User: An isoleucine on one helix of this kinesin light chain from Rotaria socialis sits ringed by a nanobody's hydrophobic side chains. What makes a design better at that site?

The target is: MGEYSKALEFQEKSLQIRQRILLTTHPDLAESYSSIGVIYNEMGEYSKALEFQEKSLEIRKKALPPTHPDLAESYNNIAVIYHNMKEYSKELTNYQRAVEIGKRSLPSNHPNIQQWENALESAKKNFK

The starting nanobody is: QVQLVESGGGSVQPGGSLRLSCVVSGYTDGIYFMGWFRQVPGKGLEWVSGIRVRSGSAYYADSVKGRFTISQDNAKNTVYLQMNSLKPEDTAMYYCAALYVDPETGKYKVYWGKGTQVTVSS

This is the structural model for those sequences.
């Protein structure tokens, strides 16, 4: 086997390893759990929705910096579930966390920041 | 508008195999995650398996791990669930679901198929 064939073999193995890491990384697992949580929330199965969103959040907390925007997304998703459960104090707390993290990690004109701020303001009105 | 059509359900003996298909049509560019859920009458939905559309990463509930395999064929807009070593406990209506993000509003939307029945009995 020539040196070119060995170089190609190394590149193919490297690609397989990267694909496996991508497929098994904690962030990908966290996003999959979050997607399951969103689906359960849309079905009105809020207890299961929270279970999967909390699984996602725990992975993200261990794998990501504390200011990572995926953490803000997790808190937003949890807040949405608490809103649907009429647990407005918990809704408010989670929206506050999402906005705080998002402002530290995203540009100020990011659409998610505005969306989360609007949700926080709405939650404050319901809490009054 | 996104539509999901499941097929491949049926009746098998314990230990048998079935392959479910979920064909996706419509505007699919915003679909990030697809999954299979099942429901026994009178019980809640149980998540079975999911796949991230972009990466192809596959995930499984503990109850089916090692027996079921989810896969996708992007050229056919189809997701498959290969179900091996089937048990009576796998008897349920199986639903395909797709998680979509609306590009205009940024809101999530879930699309469901009508389901396909799987029955495993002696």
């Amino acid at each position: 086997m020539g040196e070119y064939s060995k170089a190609l073999e190394f590149q193919e193995k490297s690609l397989q390893i990267r694909q496996r890491i991508l497929l098994t990384t904690h962030p990908d697992l966290a996003e999959s759990y979050s997607s399951i949580g969103v689906i359960y929330n849309e079905m009105g199965e809020y207890s299961k929705a929270l279970e999967f969103q909390e699984k996602s959040l725990e992975i993200r907390k261990k794998a990501l910096p504390p200011t990572h925007p995926d953490l803000a997304e997790s808190y937003n998703n949890i807040a949405v579930i608490y809103h649907n459960m009429k647990e407005y104090s918990k809704e408010l707390t989670n929206y506050q966390r999402a906005v705080e993290i998002g402002k530290r990690s995203l540009p100020s004109n990011h659409p998610n920041i505005q969306q989360w701020e609007n949700a926080l303001e709405s939650a404050k009105k319901n809490f009054k | 508008q996104v539509q999901l059509v499941e097929s491949g359900g049926g009746s098998v003996q314990p230990g048998g195999s079935l392959r479910l298909s979920c064909v996706v049509s419509g505007y699919t560019d915003g679909i990030y995650f697809m999954g299979w859920f099942r429901q026994v009458p009178g019980k809640g939905l149980e998540w079975v398996s999911g796949i991230r559309v972009r990466s192809g990463s596959a995930y499984y509930a503990d109850s089916v791990k090692g027996r079921f395999t989810i896969s996708q064929d992007n050229a056919k807009n189809t997701v498959y669930l290969q179900m091996n070593s089937l048990k009576p406990e796998d008897t349920a209506m199986y639903y395909c679901a797709a998680l979509y993000v609306d590009p205009e509003t940024g809101k999530y939307k879930v699309y469901w198929g009508k389901g396909t029945q799987v029955t495993v009995s002696s």

Reply: Every rise or fall in binding here is a computed prediction, as is every structure, and none is confirmed by measurement. Numbering is sequential along each chain, with no antibody scheme.

That residue is the target's Ile39. With Ile36, Tyr40, Met43 and Phe52, it forms a hydrophobic patch against the nanobody's framework. The binder's CDR2 loop faces the target's acidic Asp28 and Glu31, while CDR3 reaches Val38, Glu42 and Glu73. Each variant is compared with the template, the best design so far.

User: What about phenylalanine 33 to histidine, serine 55 to tyrosine and serine 57 to leucine in the binder?

Reply: Phe33 lies against the target's Ser32, Ser35, Ile36 and Ile39; Ser57 grazes Asp28, and Ser55 has no lasting contact. Computed binding goes down. No reliable pose emerges, though polar histidine may suit the isoleucines poorly.

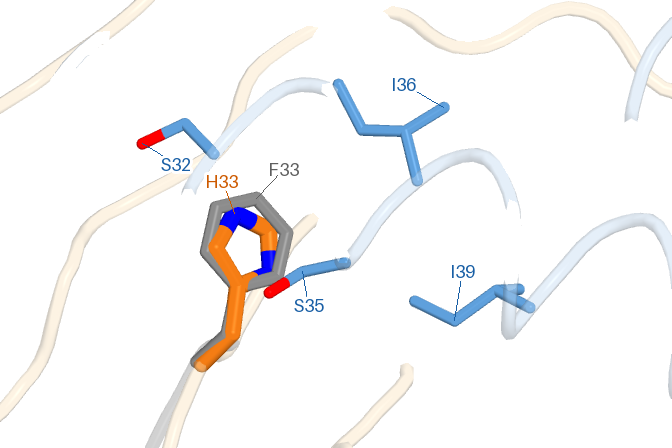
Phenylalanine 33 to histidine, overlaid on the template's pose, with the old side chain gray, the new one orange and the target's Ser32, Ser35, Ile36 and Ile39 blue. These views use one predicted model apiece and draw its polar contacts as dashes; the text counts only contacts that most of the models share.

User: And phenylalanine 33 to leucine with tyrosine 59 to leucine? Tyr59, in CDR2, rests on the target's Asp28, Leu29 and Ser32.

Reply: This variant is predicted to bind much more weakly. Its placement is uncertain, but leucines may cover less of the helices than the rings do.

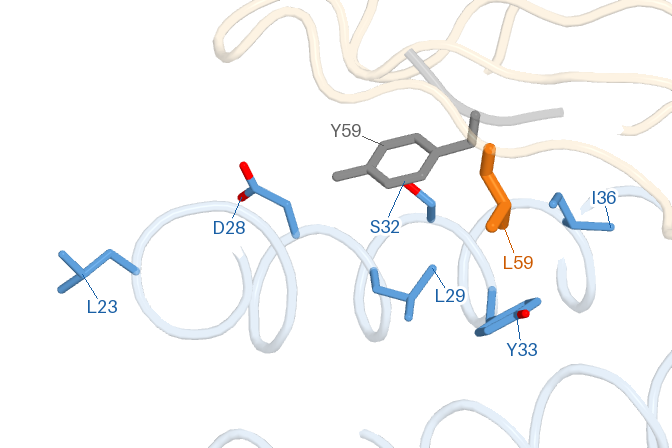
Tyrosine 59 to leucine, near the target's Asp28, Leu29, Ser32 and Ile36.

User: Arg52 forms salt bridges with the target's Asp28 and Glu31, while Asp102 makes no stable contact. What of arginine 52 to asparagine with aspartate 102 to glycine?

Reply: Predicted binding is essentially unchanged, so the template stays. Asn52 only brushes the target, but the binder's Ser55 and Ser57 gain hydrogen bonds to Asp28, and Tyr59 gains one to the Leu29 backbone. These may offset the lost salt bridges.

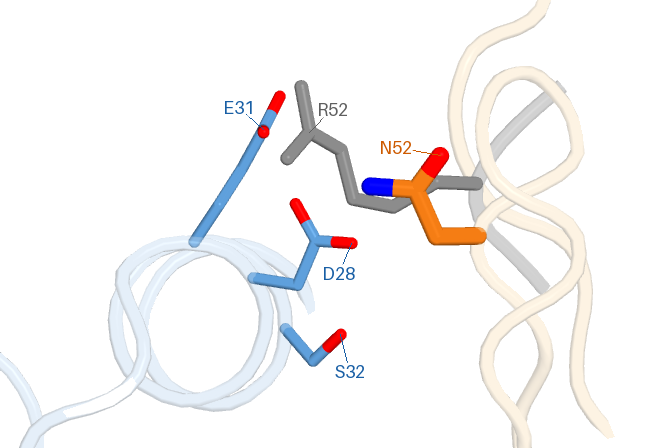
Arginine 52 to asparagine, beside the target's Asp28, Glu31 and Ser32.

User: How about arginine 52 to lysine, leucine 99 to proline and tyrosine 108 to glutamate?

Reply: In CDR3, Leu99 touches the target's Ser35 and Val38, while Tyr108 touches Val38 and hydrogen-bonds to Glu73. The variant is far inferior by the score, with no dependable pose. Proline could distort the loop, and glutamate could repel Glu73.

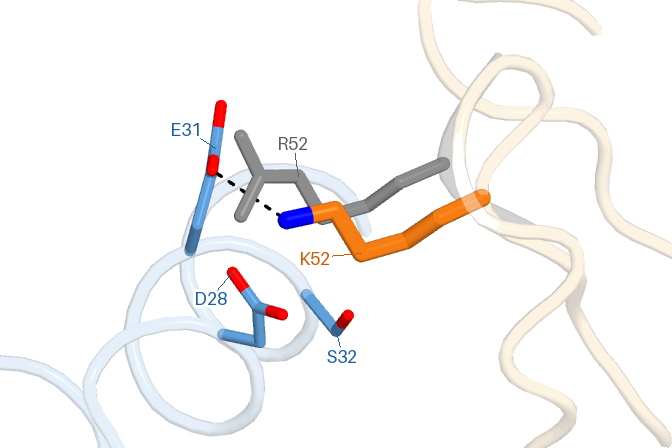
Arginine 52 to lysine, with the target's Asp28, Glu31 and Ser32.

User: What about serine 57 to valine, alanine 97 to serine and tyrosine 108 to tryptophan? Ala97, unlike the other two, has no regular target contact.

Reply: Computed binding goes down sharply. Without a trustworthy pose, the contacts cannot say which edit is responsible.

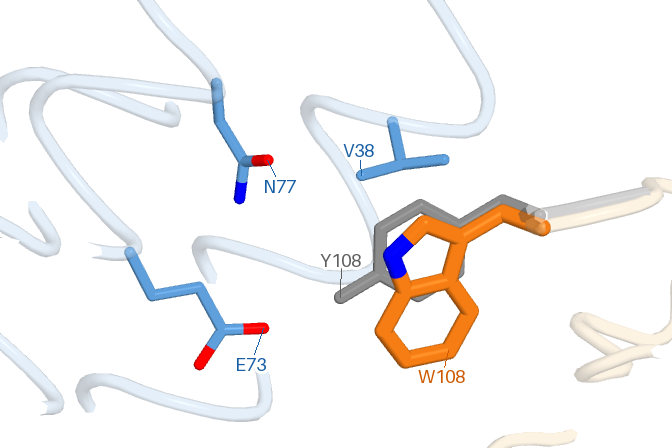
Tyrosine 108 to tryptophan, overlaid on the template's pose near the target's Val38, Glu73 and Asn77.

User: Suppose the only edit is arginine 52 to leucine, giving up those salt bridges?

Reply: Predicted binding is greatly improved, and this becomes the template. Leu52 packs against the target's Asp28 and Glu31. The binder's Ser55 and Ser57 hydrogen-bond to Asp28, and its Tyr32 to Glu31. Exposed salt bridges often contribute little, since water competes for the charges. Asparagine also permits the serine bonds, so leucine's fit against the acids' carbon atoms probably matters too.

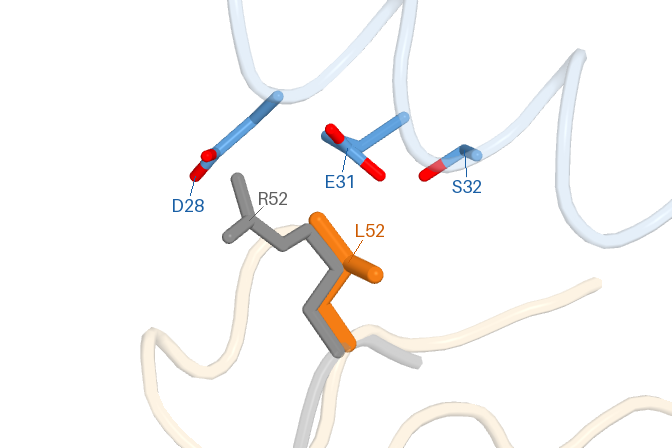
Arginine 52 to leucine, facing the target's Asp28, Glu31 and Ser32.

User: What does leucine 52 to histidine do between those acids?

Reply: It is predicted to bind far more weakly. His52 touches only Asp28, and the binder's Tyr32 loses its bond to Glu31. A rigid, polar ring seems to fill this space poorly.

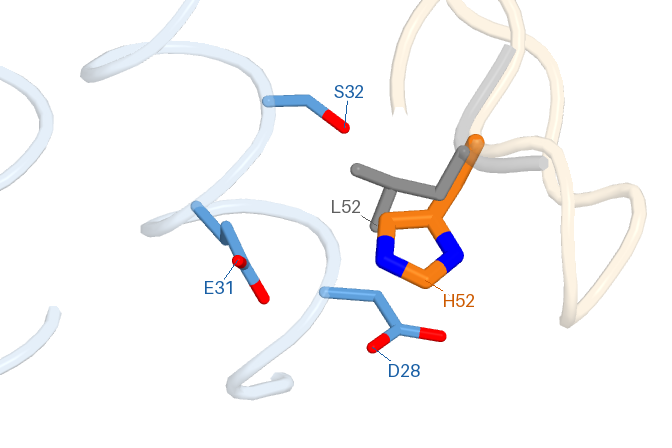
Leucine 52 to histidine, by the target's Asp28, Glu31 and Ser32.

User: And phenylalanine 33 to tyrosine, valine 101 to arginine and valine 110 to alanine?

Reply: Phe33 covers the target's serines and isoleucines, Val101 has no persistent contact, and Val110 touches Ile39 and Glu42. Computed binding goes up, and all three edits carry forward. Arg101 forms a salt bridge with Glu73, although Tyr33 loses Ile36, Ala110 loses Ile39, and Tyr32 drops its bond to Glu31. The new charge pair is a plausible cause, but it is not isolated.

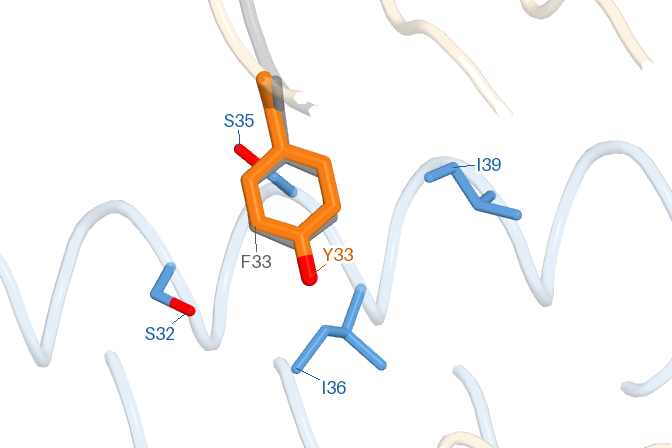
Phenylalanine 33 to tyrosine, over the target's Ser32, Ser35, Ile36 and Ile39.

User: Lys107 in CDR3 does not engage the target. What about lysine 107 to arginine?

Reply: The variant is about level by the score and is not kept. Arginine preserves the charge and finds no partner either.

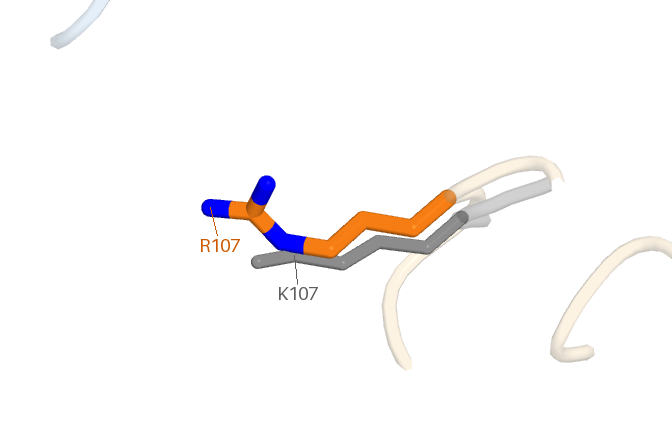
Lysine 107 to arginine, with no target residue close enough to draw.

User: What follows from tyrosine 33 to tryptophan, serine 55 to threonine and tyrosine 59 to glycine?

Reply: Tyr33 touches the target's Ser32, Ser35 and Ile39, and Ser55 bonds to Asp28. Tyr59 packs on Asp28, Leu29 and Ser32 and bonds to the backbone of Thr25 and Leu29. Predicted binding is reduced. Trp33 adds a hydrogen bond to Ser32 and Thr55 holds Asp28, but Gly59 loses all the tyrosine's contacts, the likeliest cost.

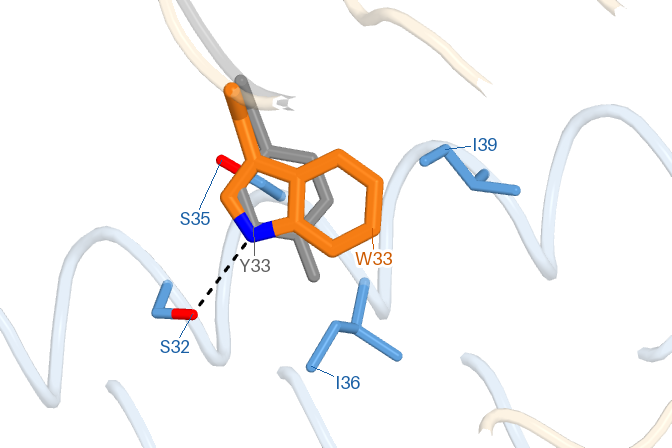
Tyrosine 33 to tryptophan, against the target's Ser32, Ser35, Ile36 and Ile39.

User: And tyrosine 33 to tryptophan with leucine 52 to arginine and serine 57 to leucine? Leu52 and Ser57 both contact the target's Asp28.

Reply: Computed binding goes down steeply. Trp33 again bonds to Ser32, but Arg52 touches only Glu31, Leu57 contacts nothing steadily, and the binder's Ser55 and Tyr59 let go of Asp28. Losing the hold on that aspartate probably accounts for much of the drop.

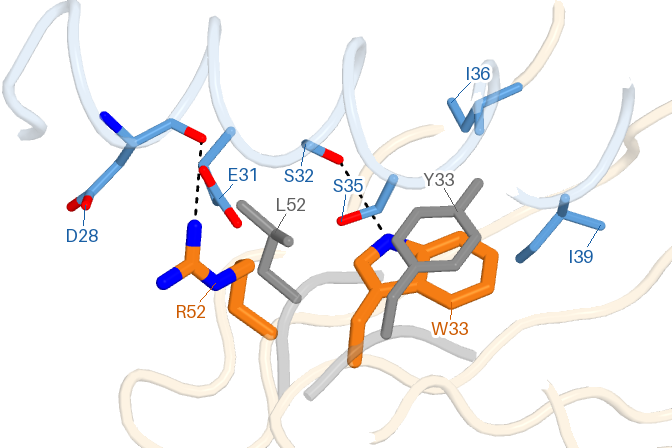
Tyrosine 33 to tryptophan and leucine 52 to arginine, along the target's Asp28, Glu31, Ser32, Ser35, Ile36 and Ile39.

User: Ser55 bonds to the target's Asp28, and Thr105 skims its Gln115. What about serine 55 to lysine with threonine 105 to serine?

Reply: Predicted binding is practically unchanged, and the template stands. Lys55 forms salt bridges with Asp28 and Glu31, while Ser105 is out of contact. The added charge appears to offer little over a hydroxyl.

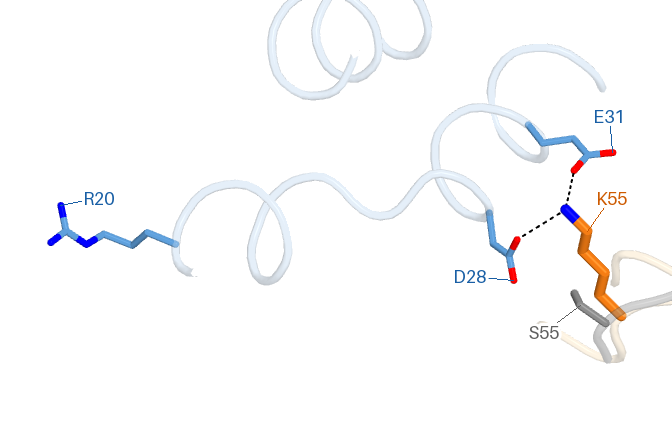
Serine 55 to lysine, near the target's Arg20, Asp28 and Glu31.

User: How do tyrosine 33 to phenylalanine, serine 57 to asparagine and leucine 99 to isoleucine fare?

Reply: Tyr33 and Leu99 share the target's Ser35 and Ile39, and Ser57 bonds to Asp28. The variant is predicted to bind much more weakly. The new residues largely keep those contacts, but the binder's Tyr59 loses its Asp28 packing and its Leu29 backbone bond. CDR2 may shift, though the contacts hardly explain so large a loss.

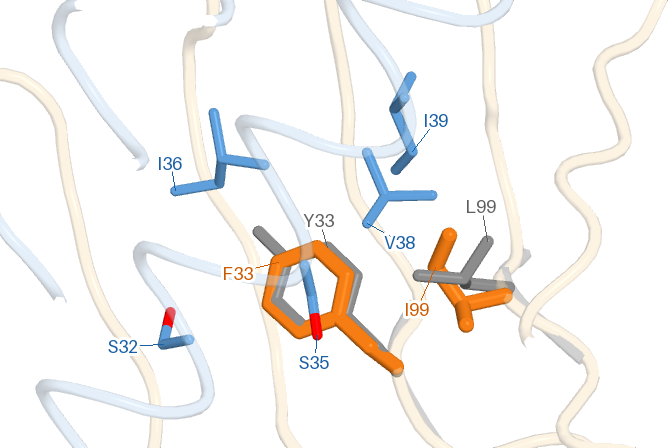
Tyrosine 33 to phenylalanine and leucine 99 to isoleucine, by the target's Ser32, Ser35, Ile36, Val38 and Ile39.

User: What about leucine 52 to glycine, glycine 56 to tyrosine and tyrosine 59 to phenylalanine? Leu52 covers the target's acids, Gly56 is free, and Tyr59 bonds to its backbone.

Reply: The result is far inferior by the score. Gly52 and Tyr56 make no lasting contact, and Ser55 releases Asp28. Phe59 still packs but lacks the hydroxyl for backbone bonds. Several losses in CDR2 probably add up.

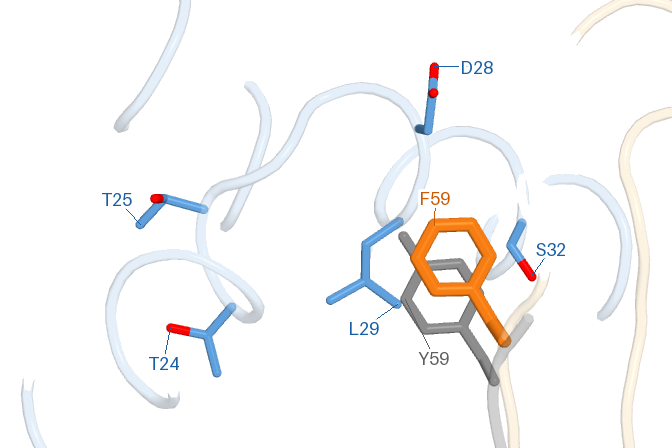
Tyrosine 59 to phenylalanine, beside the target's Thr24, Thr25, Asp28, Leu29 and Ser32.

User: Tyr108 touches the target's Val38 and bonds to Glu73. What does tyrosine 108 to lysine do?

Reply: Computed binding holds about steady, so the edit is set aside. Lys108 forms a salt bridge with Glu73 but gives up Val38, apparently an even trade.

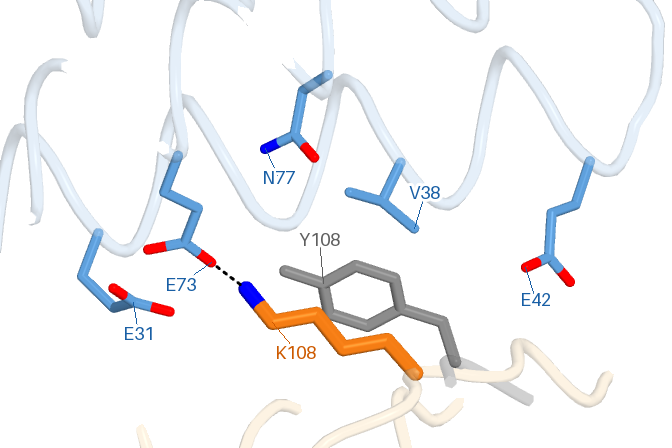
Tyrosine 108 to lysine, among the target's Glu31, Val38, Glu42, Glu73 and Asn77.

User: And tyrosine 33 to phenylalanine alone, over the target's Ser32, Ser35 and Ile39?

Reply: Predicted binding is about unchanged, and tyrosine stays. Phe33 keeps those contacts and adds Ile36. The hydroxyl seems dispensable, suggesting that the earlier gain comes from Arg101 or Ala110, and the recent drop from Asn57 or Ile99.

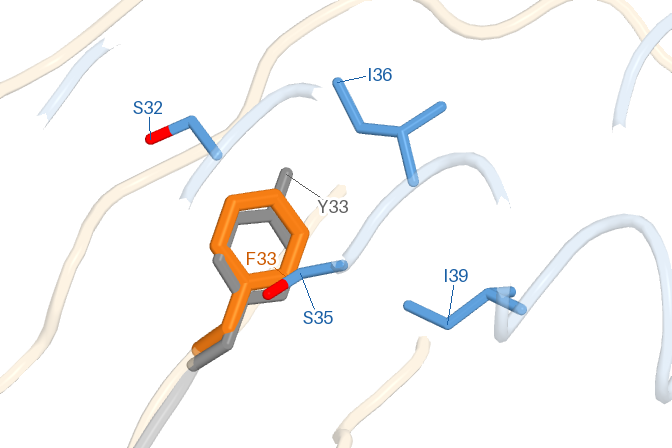
Tyrosine 33 to phenylalanine, on the target's Ser32, Ser35, Ile36 and Ile39.

User: What if tyrosine 32 to isoleucine accompanies tyrosine 108 to lysine? The binder's Tyr32, in CDR1, leans on the target's Glu31, and Tyr108 holds Val38 and Glu73.

Reply: This variant is predicted to bind more tightly and becomes the template. Ile32 scarcely meets Glu31, and Lys108 takes over the Glu73 salt bridge from Arg101. The binder's Tyr33 and Phe37 gain contact with Ile36, and Ala110 with Ile39. Since the lysine alone is neutral, Ile32 or the pairing probably helps, perhaps by letting the hydrophobic surfaces settle together.

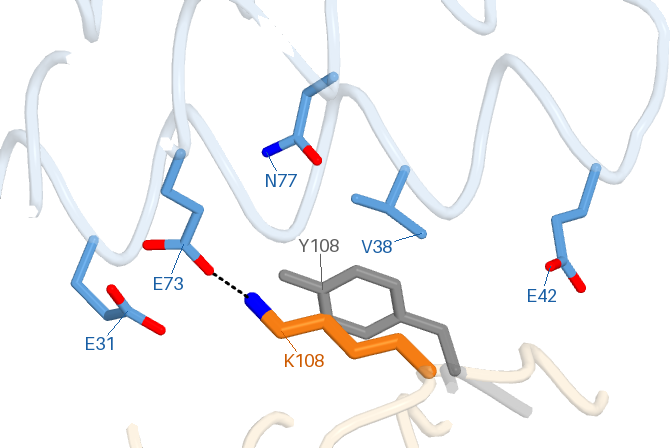
Tyrosine 108 to lysine, shown with the target's Glu31, Val38, Glu42, Glu73 and Asn77.

User: How about leucine 52 to threonine, where leucine packs on the target's Asp28 and Glu31?

Reply: Computed binding goes down. Thr52 only grazes Asp28, Glu31 and Ser32, so it is probably too short to replace leucine.

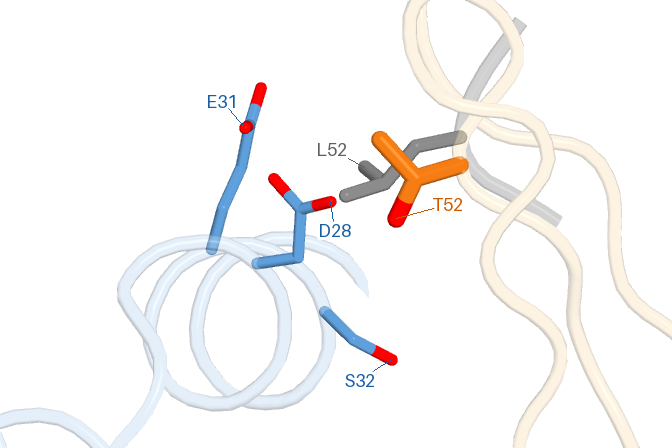
Leucine 52 to threonine, opposite the target's Asp28, Glu31 and Ser32.

User: Which design is best overall?

Reply: The template carrying Ile32, Tyr33, Leu52, Arg101, Lys108 and Ala110. It is predicted to bind far more tightly than the start, with a confidently modelled interface.

Its sequence is: QVQLVESGGGSVQPGGSLRLSCVVSGYTDGIIYMGWFRQVPGKGLEWVSGILVRSGSAYYADSVKGRFTISQDNAKNTVYLQMNSLKPEDTAMYYCAALYRDPETGKKKAYWGKGTQVTVSS

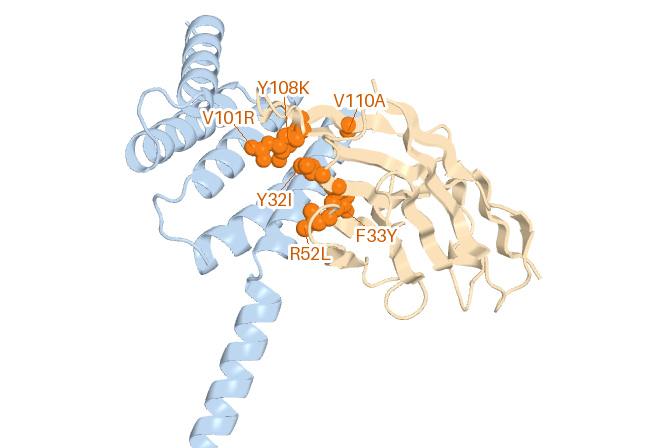
The final complex, with the target pale blue, the binder pale orange and side chains that differ from the start as orange spheres.

User: What does this target want from a binder?

Reply: The predictions favor hydrophobic cover for its Ile36, Ile39, Tyr40 and Met43. That comes from phenylalanine or tyrosine at binder position 33, Leu99, and the unedited framework residues Phe37, Leu45, Trp47 and Trp112.

At the target's Asp28 and Glu31, they favor leucine at binder position 52, small hydrogen-bond donors at 55 and 57, and tyrosine at 59 to reach the Leu29 backbone. Lysine appears tolerable at 55. Near Glu73, they favor a positive CDR3 side chain at 101 or 108, although both gains involve other edits.

They disfavor arginine, histidine or threonine in place of Leu52 and, on evidence from combined edits, losing the ring at 33 or 59 or enlarging Ser57. Adding a salt bridge is no guarantee of better predicted binding on this acidic surface, where close fit seems to count for more.